Side-chain swaps in a minibinder against ribosome-binding factor A

The starting design is a helical minibinder of 83 residues that lies across helices, strands and loops of its target, ribosome-binding factor A from an unclassified Elusimicrobiota organism. Nothing here is measured in a laboratory: every structure and every effect is a computational prediction.

Target sequence: MSELRAVRISDILRKKIFEIFTRYLRDDMGFTTITEIKLTPDMRCATVFYSVLGTEEDKKKTSKVLYEARPFINSQIGRTLHIKFPPVVRFEYDDTPERATKVLELLNQIEEEKLEHTPELPEEPRRNKKRSKKSKK

Starting design: SESKAKVTKMFKSLLEEMKADLKKPKLRELIPMFFLAHNNGVLTDPKDLQDMFDLINAYFYAAFMGDEDGQEKALNEIEDILN

The binder's second helix sets Ile31, Pro32, Phe35 and Leu36 against the target helix that runs through Pro97, Thr101 and Leu104, while its Phe34, Phe35 and His38 gather around target Leu53. The third helix reaches from target Arg26 and Phe31 to Phe18, Lys15 and Arg14. The first helix adds a salt bridge from binder Lys6 to target Glu111. Each round makes one or more swaps in the current lead, the best binder so far, and is judged against it.

The first round makes the swap Ser3→Asn, and the predicted verdict is neutral for binding. Serine, on the first helix, only grazes target Glu112, and asparagine does no more than brush Asn108 and Glu112. A hydrogen bond from binder Asn39 to target Glu105 disappears without evident cost. The starting design remains the lead.

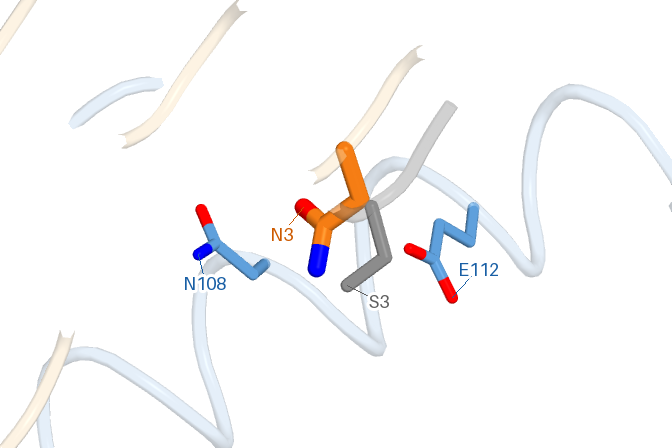
Ser3→Asn beside target Asn108 and Glu112, with the old side chain in gray, the new one in orange and target residues in blue. In every panel, a dashed line is a polar contact in that particular model; some don't hold up in repeat predictions, and the text doesn't count them.

In round two, binding to the target under Arg28→Asn is predicted to be preserved. Neither residue holds a lasting contact with the target from this spot on the second helix, so removing the positive charge appears to take nothing from the interface. The swap is not kept.

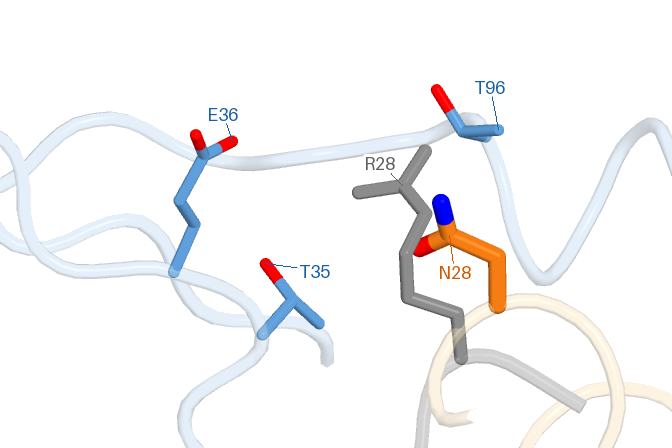
Arg28→Asn with target Thr35, Glu36 and Thr96.

Glu2→Val, compared with the current lead in round three, produces equivalent modelled binding. Glutamate, in the binder's opening loop, has no settled partner, and valine just reaches target Glu112. Farther away, binder Ile31 picks up target Thr35, and binder Met65 moves from target Lys15 to Asp11. These shifts bring no advantage, and the lead stands.

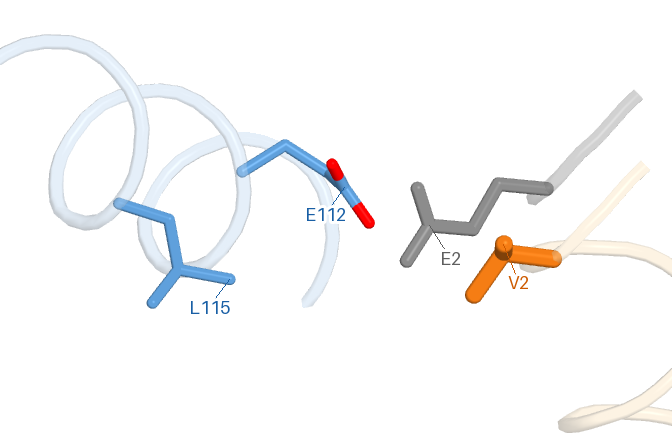
Glu2→Val with target Glu112 and Leu115.

Round four brings Asn57→Val, predicted to be strongly destabilizing for binding. Asparagine lies in the middle of the third helix against target Phe18. With valine there, the binder can no longer be placed reliably on the target, so there are no new contacts to read. Valine lacks the amide's hydrogen-bonding groups and branches close to the backbone, and either difference could be responsible. Asn57 stays.

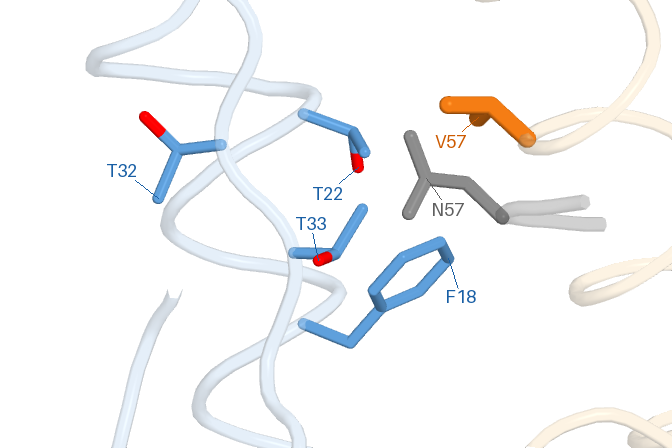
Asn57→Val with target Phe18, Thr22, Thr32 and Thr33.

In round five, predicted binding under Pro32→Thr is improved. Proline, on the second helix, rests against target Pro97 and Ala100 and makes a backbone hydrogen bond to Thr101. Threonine keeps all of this and also packs against Thr101. Elsewhere, binder Lys6 gains a hydrogen bond to target Asn108, binder Met10 meets target Leu104, and binder Arg28 forms a salt bridge with target Asp94. Removing the rigid proline ring may let the helix settle more comfortably against the target. This variant becomes the current lead.

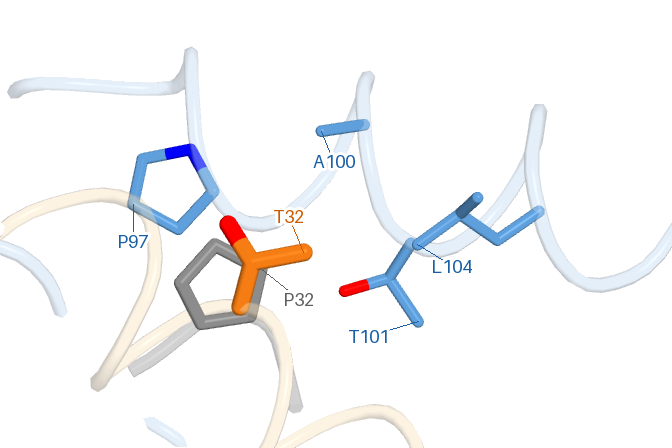
Pro32→Thr with target Pro97, Ala100, Thr101 and Leu104.

Thr32→Ser in the binder, set against that new lead in round six, gives equivalent computed binding. Serine gives up the packing against target Ala100 and Thr101, but keeps the backbone hydrogen bond to Thr101 and adds a hydrogen bond to the backbone of Pro97. Threonine's methyl group thus seems dispensable, which fits the idea that losing proline is what matters. Threonine is retained.

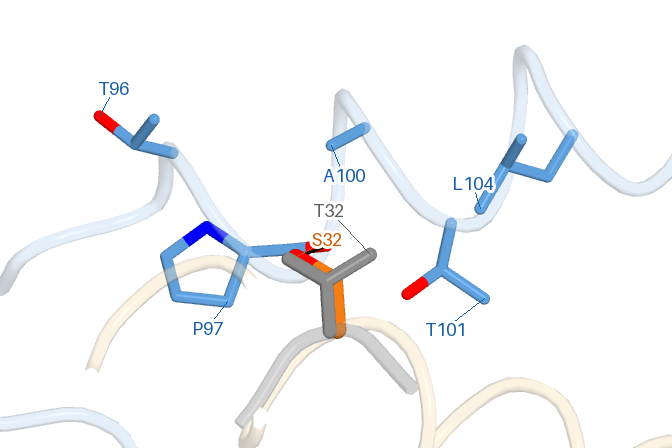
Binder Thr32→Ser with target Pro97, Ala100 and Thr101.

The swap in round seven is Phe53→Thr, and the prediction is strongly stabilizing for binding. Phenylalanine, on the third helix, lies against target Phe31, Thr32 and Thr33, whereas threonine touches only Phe31 and Thr32. Its neighbors now engage, however: binder Leu49 with target Leu53, Gln50 with target Phe31, and Asp54 with target Arg26. Binder Thr32 does slip off target Pro97. A plausible reading is that the bulky ring props the helix away from the surface, and a smaller residue lets it close in. The swap is carried forward.

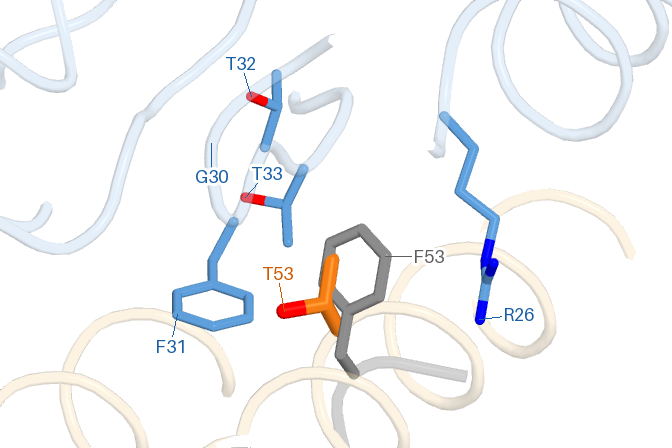
Phe53→Thr with target Arg26, Phe31, Thr32 and Thr33.

Binding under Phe64→Met, in round eight, is expected to be preserved. Near the end of the third helix, phenylalanine leans on target Arg14, while methionine turns to Phe18, and binder Asp54 loses its packing against target Arg26. One sizable hydrophobic side chain seems able to stand in for another here. The lead keeps phenylalanine.

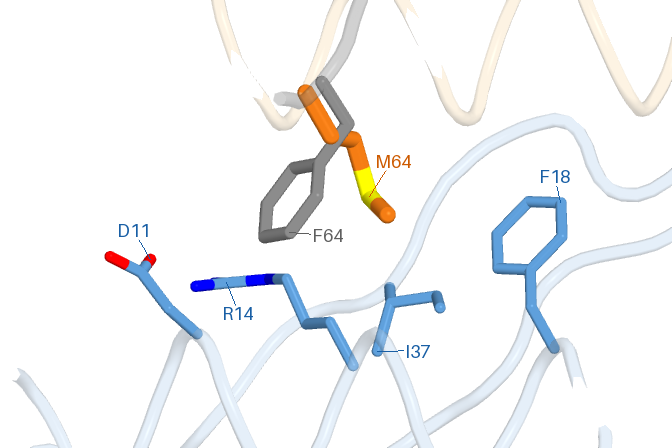
Phe64→Met with target Asp11, Arg14, Phe18 and Ile37.

In round nine, Asn57→Tyr produces far looser predicted binding than the current lead. In that lead, asparagine packs against target Phe18 and Thr33 and hydrogen-bonds to the backbone of target Thr32 and Ile34. An amide carries both a donor and an acceptor, which suits the exposed edge of a strand. Tyrosine keeps the packing and the bond to Thr32 but loses the one to Ile34. Binder Ile31 gains target Thr35, yet binder Leu49 leaves target Leu53 and binder Thr53 leaves target Phe31 and Thr32. The large ring probably both spoils the backbone pairing and displaces the adjacent part of the helix. The swap is dropped.

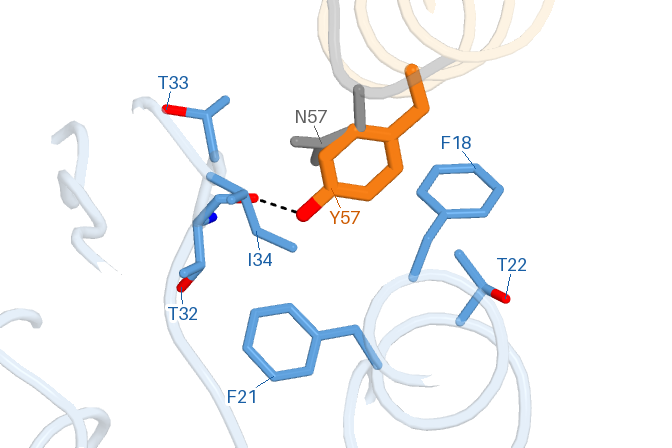
Asn57→Tyr with target Phe18, Thr32, Thr33 and Ile34.

Round ten tries Tyr61→Glu, with a computed verdict of neutral for binding. Tyrosine, on the third helix, covers target Lys15 and Phe18, and glutamate holds on to Phe18 alone. The new negative charge finds no salt bridge with the nearby lysine, but the aromatic ring does not appear to be needed either. The lead is unchanged.

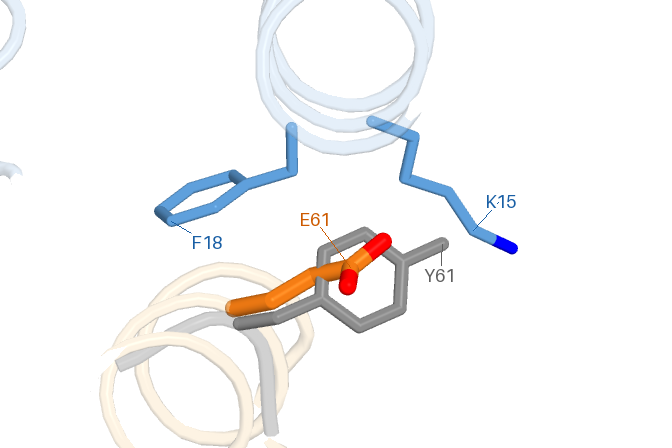
Tyr61→Glu with target Lys15 and Phe18.

Under Glu2→His + Arg28→Ile, in round eleven, modelled binding is preserved. Binder position 2 has no stable contact before or after. Arg28 by now forms salt bridges with target Glu36 and Asp94 and lies against Thr96, and isoleucine trades all of that for packing against target Thr35. The salt bridges may be worth little on balance, as is common when water competes for charged groups. Neither swap is kept.

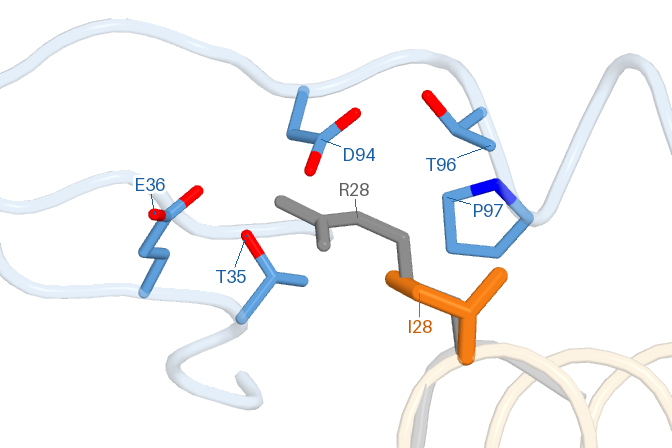
Arg28→Ile with target Thr35, Glu36, Asp94 and Thr96.

Leu27→Ile + Phe60→Thr, compared with the current lead in round twelve, produces tighter predicted binding. On the second helix, isoleucine touches target Thr35 just as leucine does. On the third, phenylalanine spans target Phe18, Ile34 and Glu36, while threonine keeps only Phe18. Binder Phe64, a turn farther along, now reaches target Phe18, Glu36 and Ile37, although packing is lost between binder Thr53 and target Thr32 and between binder Asp54 and target Arg26. The smaller residue at position 60 may make room for Phe64, but the swaps come together and neither can be credited alone. Both enter the lead.

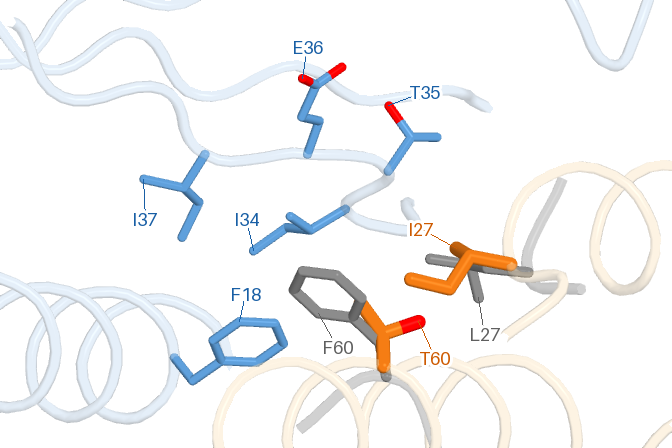
Leu27→Ile + Phe60→Thr with target Phe18, Ile34, Thr35, Glu36 and Ile37.

Round thirteen combines Lys6→Gln + Ile31→Thr, and the pair is predicted to be neutral for binding. On the first helix, lysine packs against target Asn108 and hydrogen-bonds to it, while glutamine has no persistent contact. On the second, threonine keeps isoleucine's contact with target Pro97 and replaces packing against Thr33 with a hydrogen bond. Binder Thr53 also regains target Thr32. The losses and gains may cancel, or each may be small. The pair is set aside.

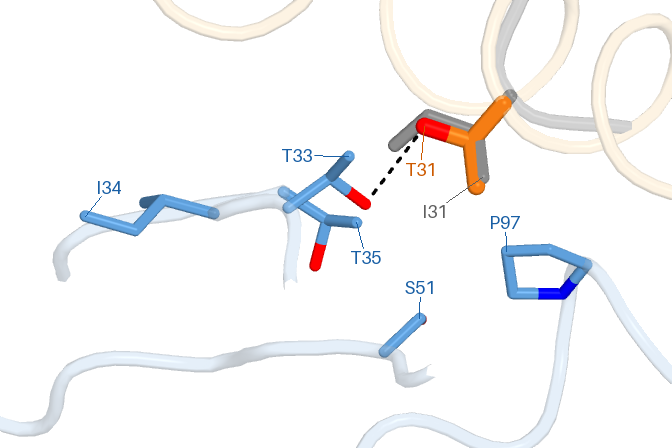
Ile31→Thr with target Thr33, Thr35 and Pro97.

In round fourteen, computed binding under Ile56→Val is preserved. Both side chains reach from the third helix to target Thr33, so the shorter one apparently suffices. Packing lapses between binder Leu49 and target Leu53 and between binder Asn57 and target Thr33, with no clear penalty. Isoleucine remains.

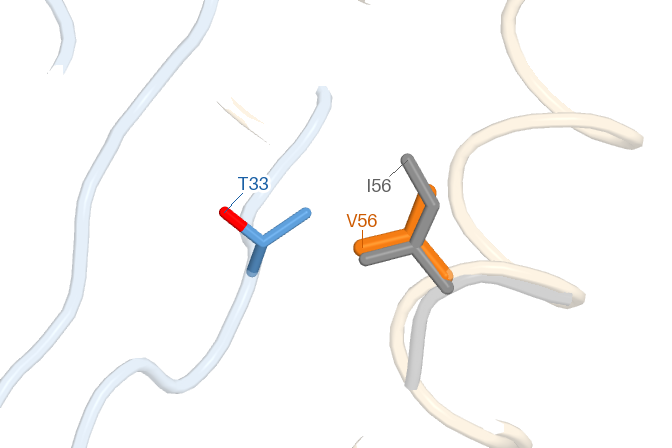
Ile56→Val with target Thr33.

Thr32→Leu + Asn57→Phe in the binder, in round fifteen, gives far looser modelled binding than the current lead. Leucine keeps the backbone hydrogen bond to target Thr101 and the contact with Ala100, shifting its other packing from Thr101 to Leu104. Phenylalanine spreads over target Phe18, Phe21, Thr32, Thr33 and Ile34, but its ring cannot make asparagine's hydrogen bonds to the strand. Binder Ile31 gains target Thr35, and binder Lys6 loses its hydrogen bond to target Asn108. Leucine may share the blame, but valine and tyrosine each fare badly at position 57 on their own, which suggests that broader packing cannot replace the amide. Both swaps are discarded.

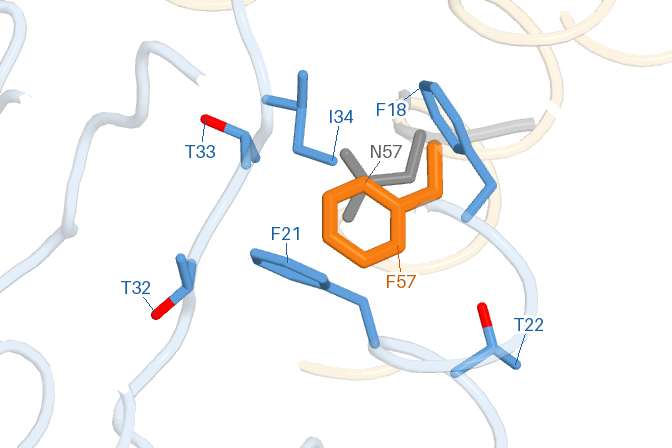
Asn57→Phe with target Phe18, Phe21, Thr32, Thr33 and Ile34.

Round sixteen repeats Phe64→Met, now with threonine at binder position 60, and the predicted effect on binding is neutral. Methionine meets the same target residues as phenylalanine: Arg14, Phe18, Glu36 and Ile37. A flexible nonpolar chain seems to fill this site about as well as a ring. The lead again keeps Phe64.

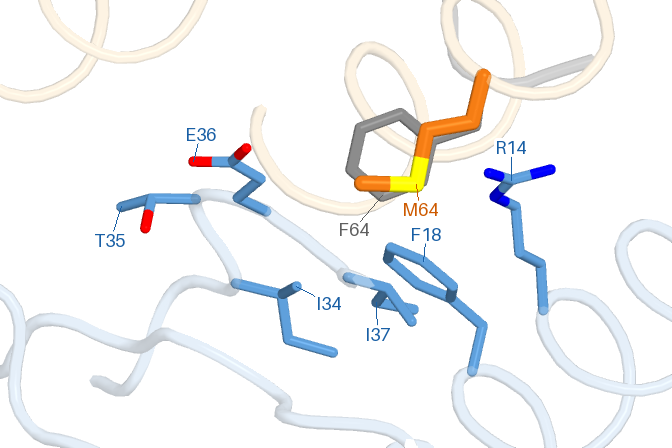
Phe64→Met with target Arg14, Phe18, Glu36 and Ile37.

Binding under Met65→Gln, in round seventeen, is expected to be preserved. Methionine, at the end of the third helix, rests against target Asp11, while the more polar glutamine only skims Asp11 and Arg14. This contact at the rim of the interface probably contributes little. The swap is not carried forward.

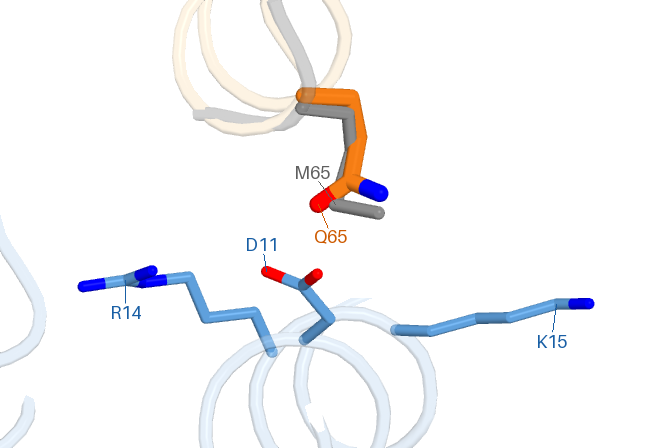
Met65→Gln with target Asp11, Arg14 and Lys15.

In round eighteen, Arg28→Asn + Tyr61→Ile yields predicted binding equivalent to that of the current lead. Asparagine gives up arginine's salt bridges to target Glu36 and Asp94 and its packing against Thr35 and Thr96, coming only lightly against Thr96 and Pro97. Isoleucine keeps tyrosine's contacts with target Lys15 and Phe18 and adds Arg14. Binder Thr53, Asp54 and Asn57 regain packing against target Thr32, Arg26 and Phe18, respectively. The salt bridges again look dispensable, though these gains could be masking a loss. The lead stands.

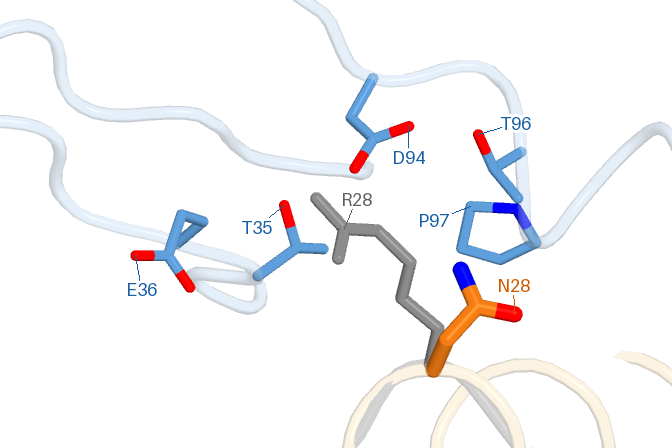
Arg28→Asn with target Glu36, Asp94, Thr96 and Pro97.

The swap in round nineteen is Phe64→Leu, and the computed verdict is neutral for binding. Leucine still packs against target Phe18 and Ile37, loses Glu36, and meets Arg14 through a backbone hydrogen bond, while binder Met65 takes up packing against that arginine. Like methionine, it suggests that the site accepts hydrophobic side chains of different shapes. Phenylalanine stays.

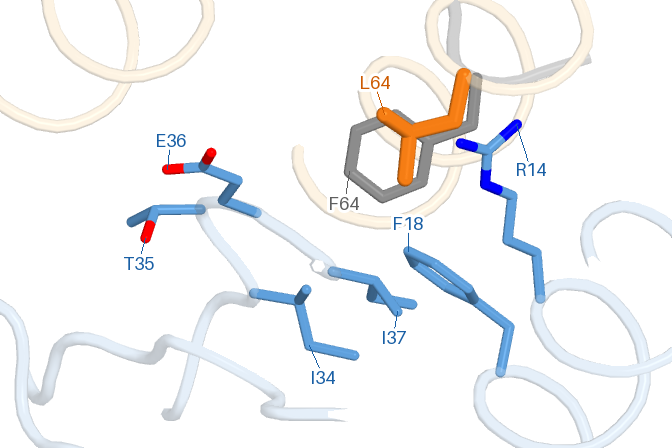
Phe64→Leu with target Arg14, Phe18, Glu36 and Ile37.

The best design of the series is the lead from round twelve, which carries Leu27→Ile + Pro32→Thr + Phe53→Thr + Phe60→Thr. It ranks far above the starting design in predicted binding, and its interface is modelled with confidence.

Final design: SESKAKVTKMFKSLLEEMKADLKKPKIRELITMFFLAHNNGVLTDPKDLQDMTDLINAYTYAAFMGDEDGQEKALNEIEDILN

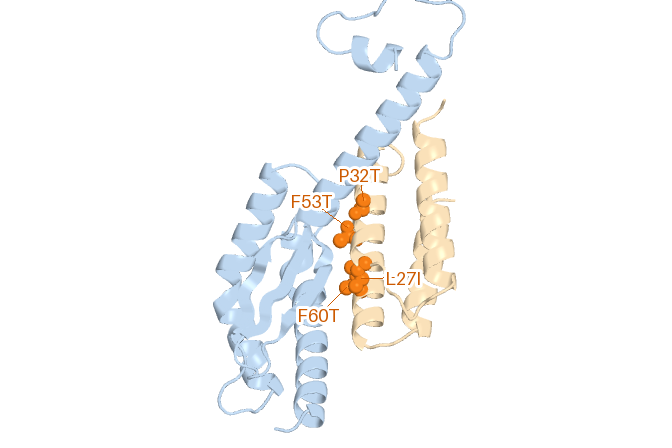
The whole final complex, with the target in pale blue, the binder in pale orange and the side chains that differ from the start as orange spheres.

Against this target, the predictions most clearly favor asparagine at binder position 57, where its amide pairs with the backbone of target Thr32 and Ile34, and a small residue such as threonine at position 53, facing target Phe31. At binder position 32 they favor threonine or serine against the target helix bearing Pro97 and Thr101. Threonine at 60 and isoleucine at 27 are favored as a pair. Position 64 is served about equally by phenylalanine, methionine or leucine near target Phe18 and Ile37. Binder Phe34, Phe35, Leu36 and His38 cover the patch around target Leu53, Thr101 and Leu104 in both the first and final designs, but they are never varied, so their importance is inferred from contacts alone.

The predictions are largely indifferent to the swaps tried at binder positions 2, 3, 6, 28, 31, 56, 61 and 65, even those that remove salt bridges. They disfavor proline at 32, phenylalanine at 53, and valine or an aromatic ring in place of Asn57. Overall, they favor a third helix that presents compact side chains to the target's strand and keeps its hydrogen bonds to that backbone, with the larger hydrophobic groups set to either side.